# A nanobody against a Bacillales PRC-barrel domain

The site on this PRC-barrel domain-containing protein from Bacillales posed a mixed chemical problem. Aromatic and aliphatic side chains lay among charged residues and loops with exposed backbone, so a binder had to cover greasy surface while satisfying the polar groups beside it. All structures and outcomes here were model predictions, and experiments might tell a different story.

The target sequence: MRFSDIQKKEVIDAKKGSFMGFIQDATIDISTGKVKALHIGGGEGGSLFSKDRQEKKVPLGNVTTIGKDIILVDKES

The starting nanobody (VHH): QVQLVESGGGLVQAGGSLRLSCAASGSISSIYNMGWYRQAPGKQRELVAAIYRSGFKLYADSVKGRFTLSRDNAKNTVYLQMNSLKPEDTAVYYCNVFGDPDYWGQGTQVTVSS

Backbone model:
Amino acid sequence: MRFSDIQKKEVIDAKKGSFMGFIQDATIDISTGKVKALHIGGGEGGSLFSKDRQEKKVPLGNVTTIGKDIILVDKES
Amino acid sequence: QVQLVESGGGLVQAGGSLRLSCAASGSISSIYNMGWYRQAPGKQRELVAAIYRSGFKLYADSVKGRFTLSRDNAKNTVYLQMNSLKPEDTAVYYCNVFGDPDYWGQGTQVTVSS
């Protein structure tokens, strides 16, 4: 699965039902080569959220499901 | 800007049914989701059901099997069919669209008597 395919998926807070946006970027752990976190923000136009909002960083461990069209995350600990 | 108009609430006996509607207007090309939330007195607002642009549907566990969410894309309208209603379903039901800030309807009261 290519990273560009993941970027097309809608990111949804599984408990609140909030649409969070699309994956814009990822943080890689250089020592392991593994993805540590996903950066969520923008829509198709890159400014879907507030003009003053920042990208949200979601640790990979908070991702509960990667489906065909969606990614479910659990933001609340 | 998105405007939301809710309808279909009311008073119903336990075991009965209601159908809620939420019609969106305005800047509809930017709508990624439409959903229903509810808030009972003294409780936090909670998700009931939502549908996303992809057609994926998410239901709260407490309503699975009883409530059905559907969407008419031509009318930018979602419908919540609520069957087998229980007194604990009593709440103000709000339509929601993701935005910045989120767009909310005014709410429609659903009251389920025993």
């Amino acid at each position: 699965m290519r990273f560009s395919d993941i970027q097309k998926k809608e990111v949804i807070d599984a408990k609140k039902g909030s649409f969070m946006g699309f994956i814009q970027d990822a943080t890689i752990d250089i020592s392991t080569g593994k993805v540590k976190a996903l950066h969520i923000g923008g829509g198709e136009g890159g400014s879907l959220f507030s003009k003053d909002r920042q990208e949200k960083k979601v640790p990979l461990g908070n991702v509960t499901t990667i489906g065909k069209d969606i990614i479910l995350v659990d933001k609340e600990s | 800007q998105v405007q939301l108009v809710e309808s279909g609430g009311g008073l119903v006996q336990a075991g009965g049914s209601l159908r809620l509607s939420c019609a969106a207007s305005g800047s509809i090309s930017s709508i990624y989701n439409m959903g229903w939330y509810r808030q009972a007195p003294g409780k936090q607002r909670e998700l009931v059901a939502a549908i996303y642009r992809s057609g994926f549907k998410l239901y709260a566990d407490s309503v699975k099997g009883r409530f059905t969410l559907s969407r008419d894309n031509a009318k930018n309208t979602v419908y919540l069919q609520m069957n087998s209603l229980k007194p604990e379903d009593t709440a103000v039901y709000y339509c929601n669209v993701f935005g910045d800030p989120d767009y909310w309807g005014q709410g429609t009261q659903v009251t389920v008597s025993s």

Numbering runs sequentially along each chain, without an antibody numbering scheme. Every substitution was in the binder, and each variant was built from and compared with the best design so far.

## CDR1 and CDR2 on the hydrophobic face

Applied to the starting design, Y52I with S54Y was predicted to strongly disfavor binding. The binder's Y52 had rested on target I12 and hydrogen-bonded to the G17 backbone, while its S54 had hydrogen-bonded to target E10 and sat against D69. The variant could not be placed reliably. Either the lost tyrosine or the bulk added at 54 might have been responsible.

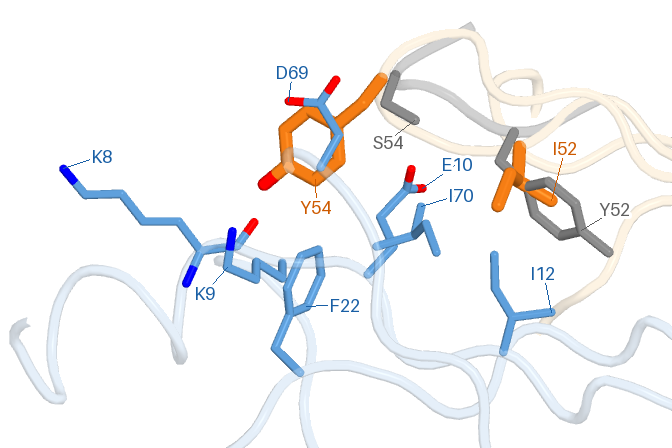
Y52I and S54Y laid onto the earlier pose near target E10, I12 and D69, with old side chains gray, new ones orange and target residues blue. Here and below, any dashes link polar atoms that lie close in one sampled model; the description keeps to bonds found in a majority of the models.

With Y32R and S54Y in place, the binder was expected to bind far worse. Its Y32, in CDR1, had covered target F19, F22 and L48, a nonpolar patch that seemed a poor home for arginine. Again no dependable pose emerged, and the pairing left the contribution of S54Y unresolved.

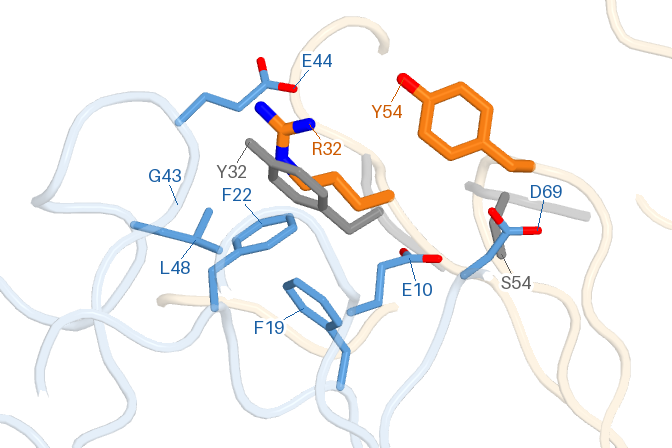
Y32R and S54Y laid onto the earlier pose, with target E10, F19, F22 and D69.

With Y32H alone, predicted affinity stayed about level. Histidine kept the contact with target F19 but gave up F22 and L48. Elsewhere, the binder's Y52 settled against target G17, and its L47 left K16. A smaller flat ring apparently sufficed, but it offered no gain and tyrosine stayed.

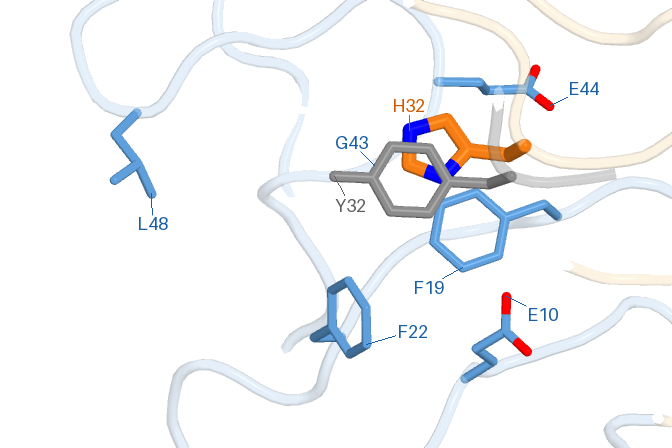
Y32H beside target F19, F22 and L48.

## CDR2 beside the target's A14–G17 loop

L58W weakened predicted affinity. The binder's leucine had simply rested on target A14, whereas tryptophan hydrogen-bonded to the A14 backbone and spread over K16 and G17. The pose shifted, however, and the framework lost both the Y37 hydrogen bond to the target's K16 backbone and the L47 contact with K16. The indole seemed to have won its contacts at its neighbours' expense.

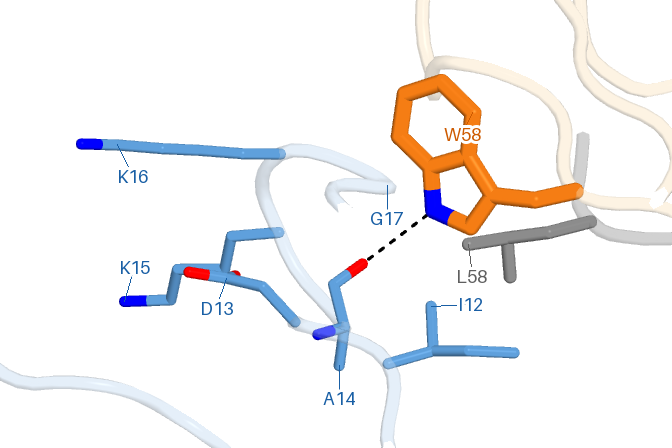
L58W beside target A14, K16 and G17.

Modelled engagement of the target waned sharply in the Y52R variant. No credible complex was found to replace the one in which the binder's tyrosine met target I12 and the G17 backbone. Arginine can donate hydrogen bonds too, so I inferred that this spot also needed the shape and nonpolar surface of the ring.

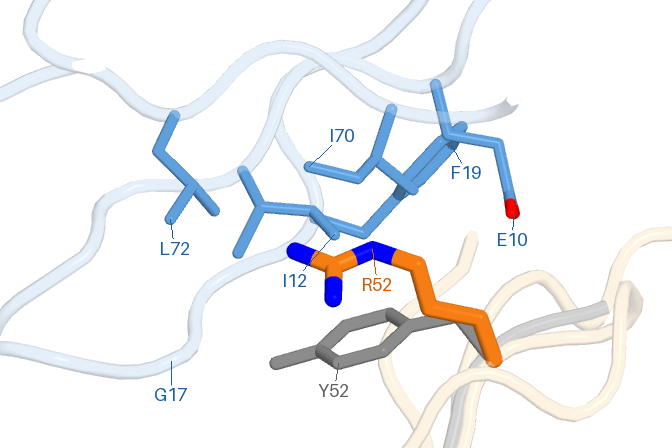
Y52R laid onto the earlier pose, with target I12, G17 and F19.

## Around target F19

Together, S54Y and F98I heavily disfavored binding in the model. The binder's F98, in CDR3, had lain against target F19 and F49, and isoleucine removed that aromatic pairing just as tyrosine replaced the serine beside target E10. The pose was left uncertain. Every variant carrying S54Y fared very poorly, but each also altered an aromatic at the interface, so the serine's importance remained unproven.

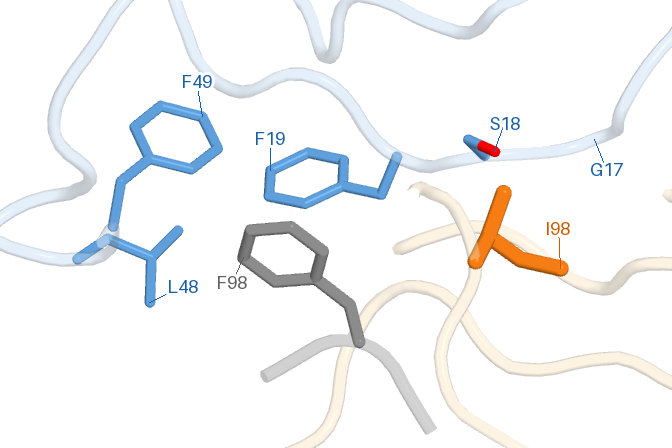
F98I laid onto the earlier pose, with target F19, L48 and F49.

With N33Q in place, the binder was predicted to bind better. Asparagine had only grazed target F19. Glutamine, one methylene longer, hydrogen-bonded to the backbone of G17 and F19 and lay against S18 and F19, and the binder's Y52 gained contact with F19 as well. The extra reach probably brought the same amide chemistry within range of the target's main chain. This became the best design so far, and N33Q was carried forward.

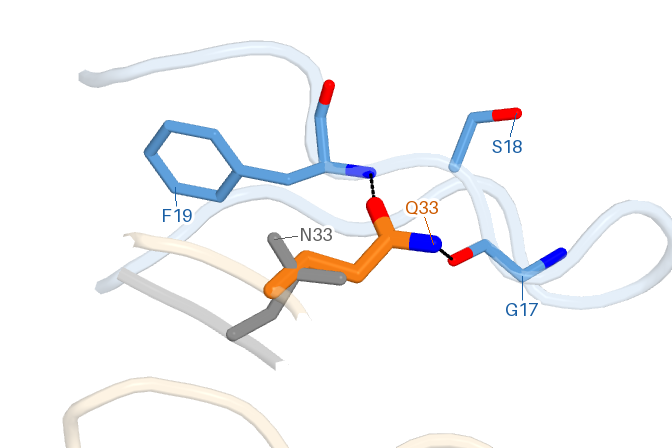
N33Q beside target G17, S18 and F19.

## The flanks of the interface

With L58A and D100E, computed affinity fell far below that of the N33Q design. The binder's D100 only skimmed target S50 in that design, whereas glutamate leaned on S50 and hydrogen-bonded to its side chain and backbone. Alanine at 58, however, lost the hold on target A14, and the binder's F56 came away from L72. I suspected the lost nonpolar contacts, though D100E was never tested alone.

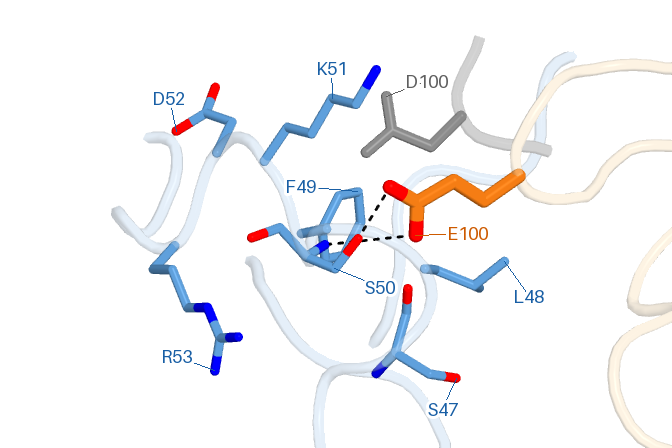
D100E beside target F49, S50 and R53.

F56N lowered the expected affinity. The binder's phenylalanine had spanned target I12, I70 and L72, while asparagine reached only I70. Binder Y52 also lost target F19, and L58 lost A14. New contacts from binder Y32 to target G43 and from D100 to S50 did not make up the difference, presumably because a small amide left much of the aliphatic patch uncovered.

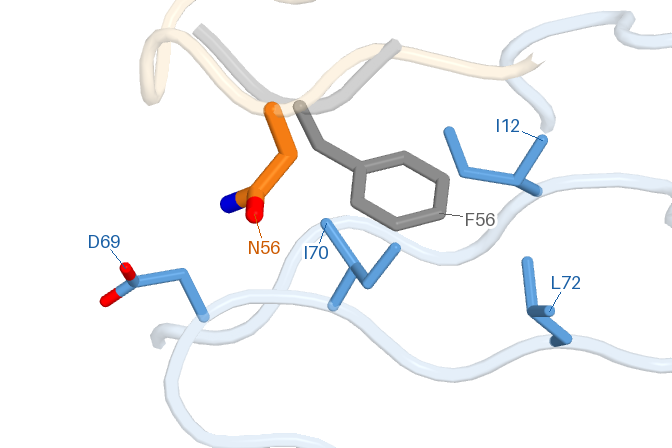
F56N beside target I12, I70 and L72.

Predicted engagement dropped steeply in the L58S variant. The binder's leucine had touched only target A14, yet with serine there was no trustworthy pose, a larger effect than that modest contact could explain. Taken with the tryptophan and alanine variants, this suggested that position 58 suited a medium-sized hydrophobic side chain.

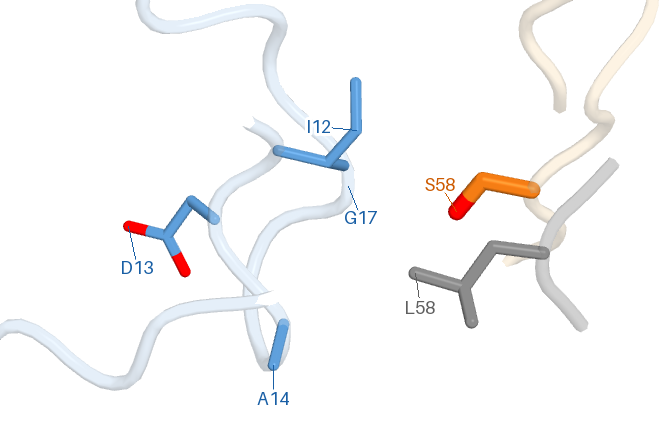
L58S beside target I12, A14 and G17.

## The centre of the interface

Applied to the best design so far, Q33N with F98L was predicted to strongly disfavor binding. Back as asparagine, binder residue 33 touched target F19 but lost its hydrogen bonds to the backbone. Leucine at 98 merely brushed G17, S18 and F19, where phenylalanine had bridged F19 and F49. The pose moved, with binder Y32 and Y52 leaving F19 and F56 leaving I12. Since Q33N undid an earlier gain, the cost of F98L itself could not be read off.

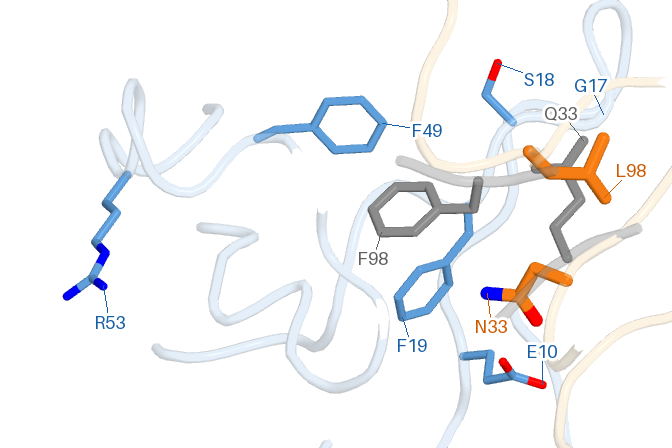
Q33N and F98L among target G17, S18, F19 and F49.

With Y32R on its own, the binder was expected to bind much worse. Arginine kept the tyrosine's contacts with target F19 and F22 and even added a salt bridge to E10. But the binder's R53 lost its backbone hydrogen bond to E10, its Y52 lost F19, and its F98 lost F49. Given that histidine had been tolerated, a flat, largely neutral ring probably supported this cluster better than a long cation drawn toward E10.

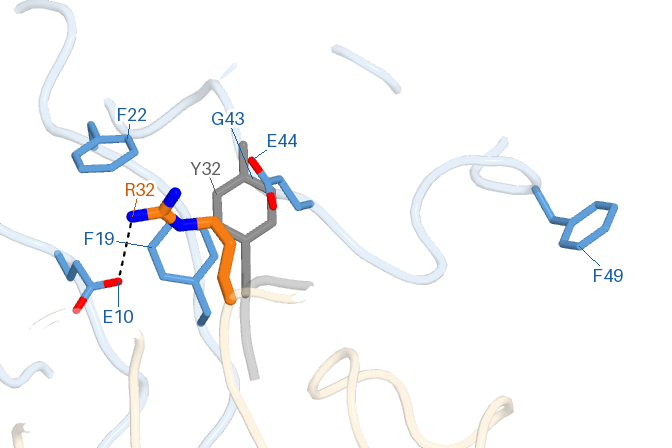
Y32R beside target E10, F19 and F22.

With Y52E, predicted affinity was greatly diminished. The binder's tyrosine by now touched target I12, G17 and F19 and still hydrogen-bonded to the G17 backbone, while the glutamate variant had no convincing pose. A carboxylate could neither cover that surface nor donate to a backbone carbonyl. Both charges had fared badly here, pointing again to the ring.

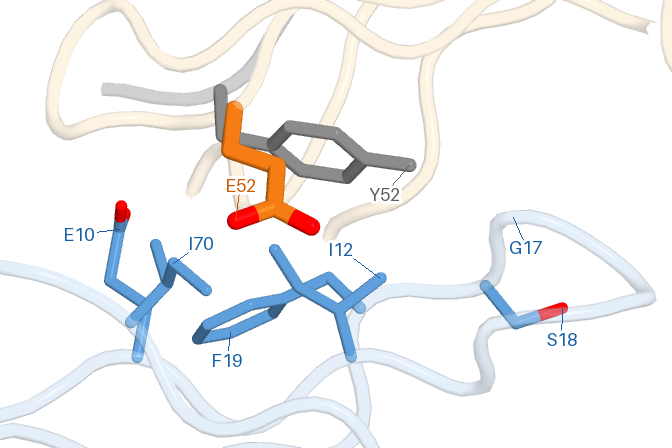
Y52E laid onto the earlier pose, with target I12, G17 and F19.

Q33S with Y52D severely weakened modelled affinity. The binder adopted a different pose, abandoning the contacts these positions had made with target G17 and F19. Its S33 met target I70, while its D52 lay against D69 and I70 and hydrogen-bonded to the backbone of K68 and D69. That put two carboxylates, binder D52 and target D69, close together. The new arrangement looked like a poor substitute, though neither substitution could be singled out.

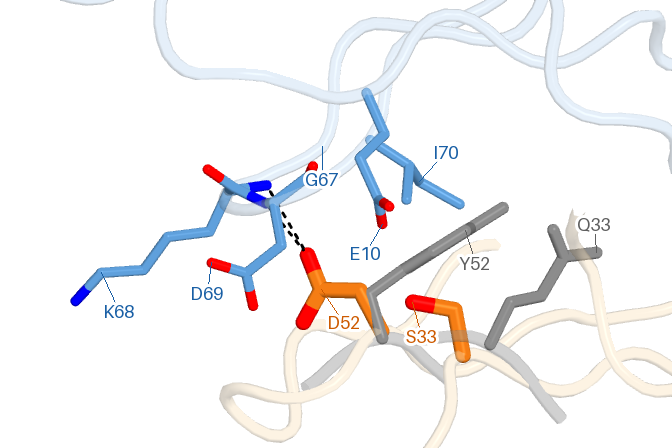
Y52D and Q33S, with the old binder laid onto the new pose near target K68, D69 and I70.

## CDR3 and the target's F49–R53 loop

Predicted engagement strengthened in the variant with G99L and P101R. Neither original residue had made lasting contact with the target, and the replacements did little more, with L99 glancing off target F49 and R101 off S50. The clearer change was a new salt bridge from binder D102 to target R53. Replacing a glycine and a proline alters the backbone conformations open to a loop, so the benefit may have come from reshaping CDR3. Both substitutions were carried forward, with the credit undivided.

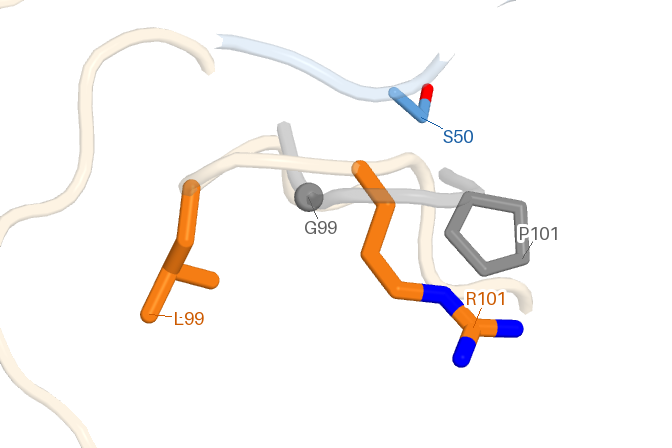
G99L and P101R near target S50, with the old binder laid onto the new pose.

Applied to that design, F56L with F98W strongly disfavored binding in the prediction. Leucine at 56 kept only target I70 from the I12, I70 and L72 patch, much as asparagine had. Tryptophan at 98 kept F19 but lost target F49 and R53. Binder Y32 also left F49, Y52 left F19, and the D102 salt bridge disappeared. Staying hydrophobic was apparently not enough at one or both positions.

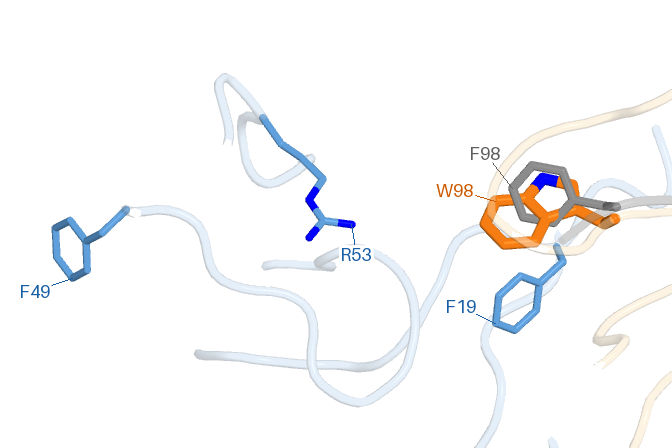
F98W beside target F19, F49 and R53.

## What the target asked of a binder

The best design overall carried N33Q, G99L and P101R. It was predicted to bind far better than the start, and its interface was modelled with confidence.

The final sequence: QVQLVESGGGLVQAGGSLRLSCAASGSISSIYQMGWYRQAPGKQRELVAAIYRSGFKLYADSVKGRFTLSRDNAKNTVYLQMNSLKPEDTAVYYCNVFLDRDYWGQGTQVTVSS

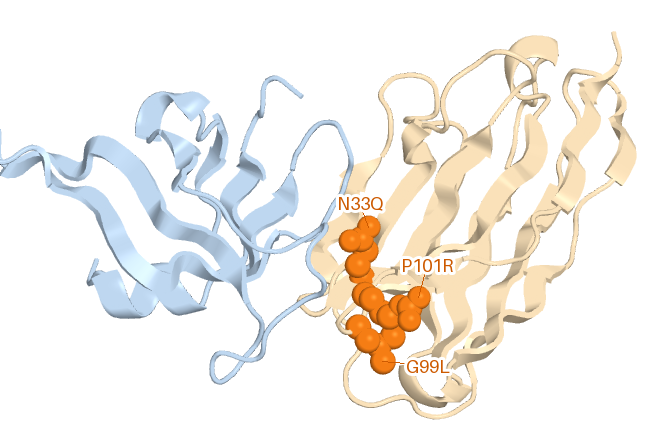
The final complex, with the target pale blue, the binder pale orange and the side chains that differ from the start shown as orange spheres.

The predictions favored a binder that surrounded target F19 with rings: tyrosine or histidine at 32, tyrosine at 52 and phenylalanine at 98, although 98 was never varied alone. They also favored phenylalanine at 56 across target I12, I70 and L72, and leucine at 58 against A14.

Among polar contacts, they favored glutamine at binder position 33, long enough to reach the target's G17 and F19 backbone. The final model also kept binder Y37 bonded to the K16 backbone, S54 to E10, and the binder's R53 paired with target E44. In CDR3, L99 and R101 were favored as a pair, accompanied by a salt bridge from binder D102 to target R53, although D102 also lay near the like charge of target D52.

The predictions argued against charge at binder position 52, arginine at 32, a small polar residue at 56 or 58, and tryptophan at 58, and they gave grounds for caution about bulk at 54. A new hydrogen bond or salt bridge did not pay when it came at the cost of the surrounding packing.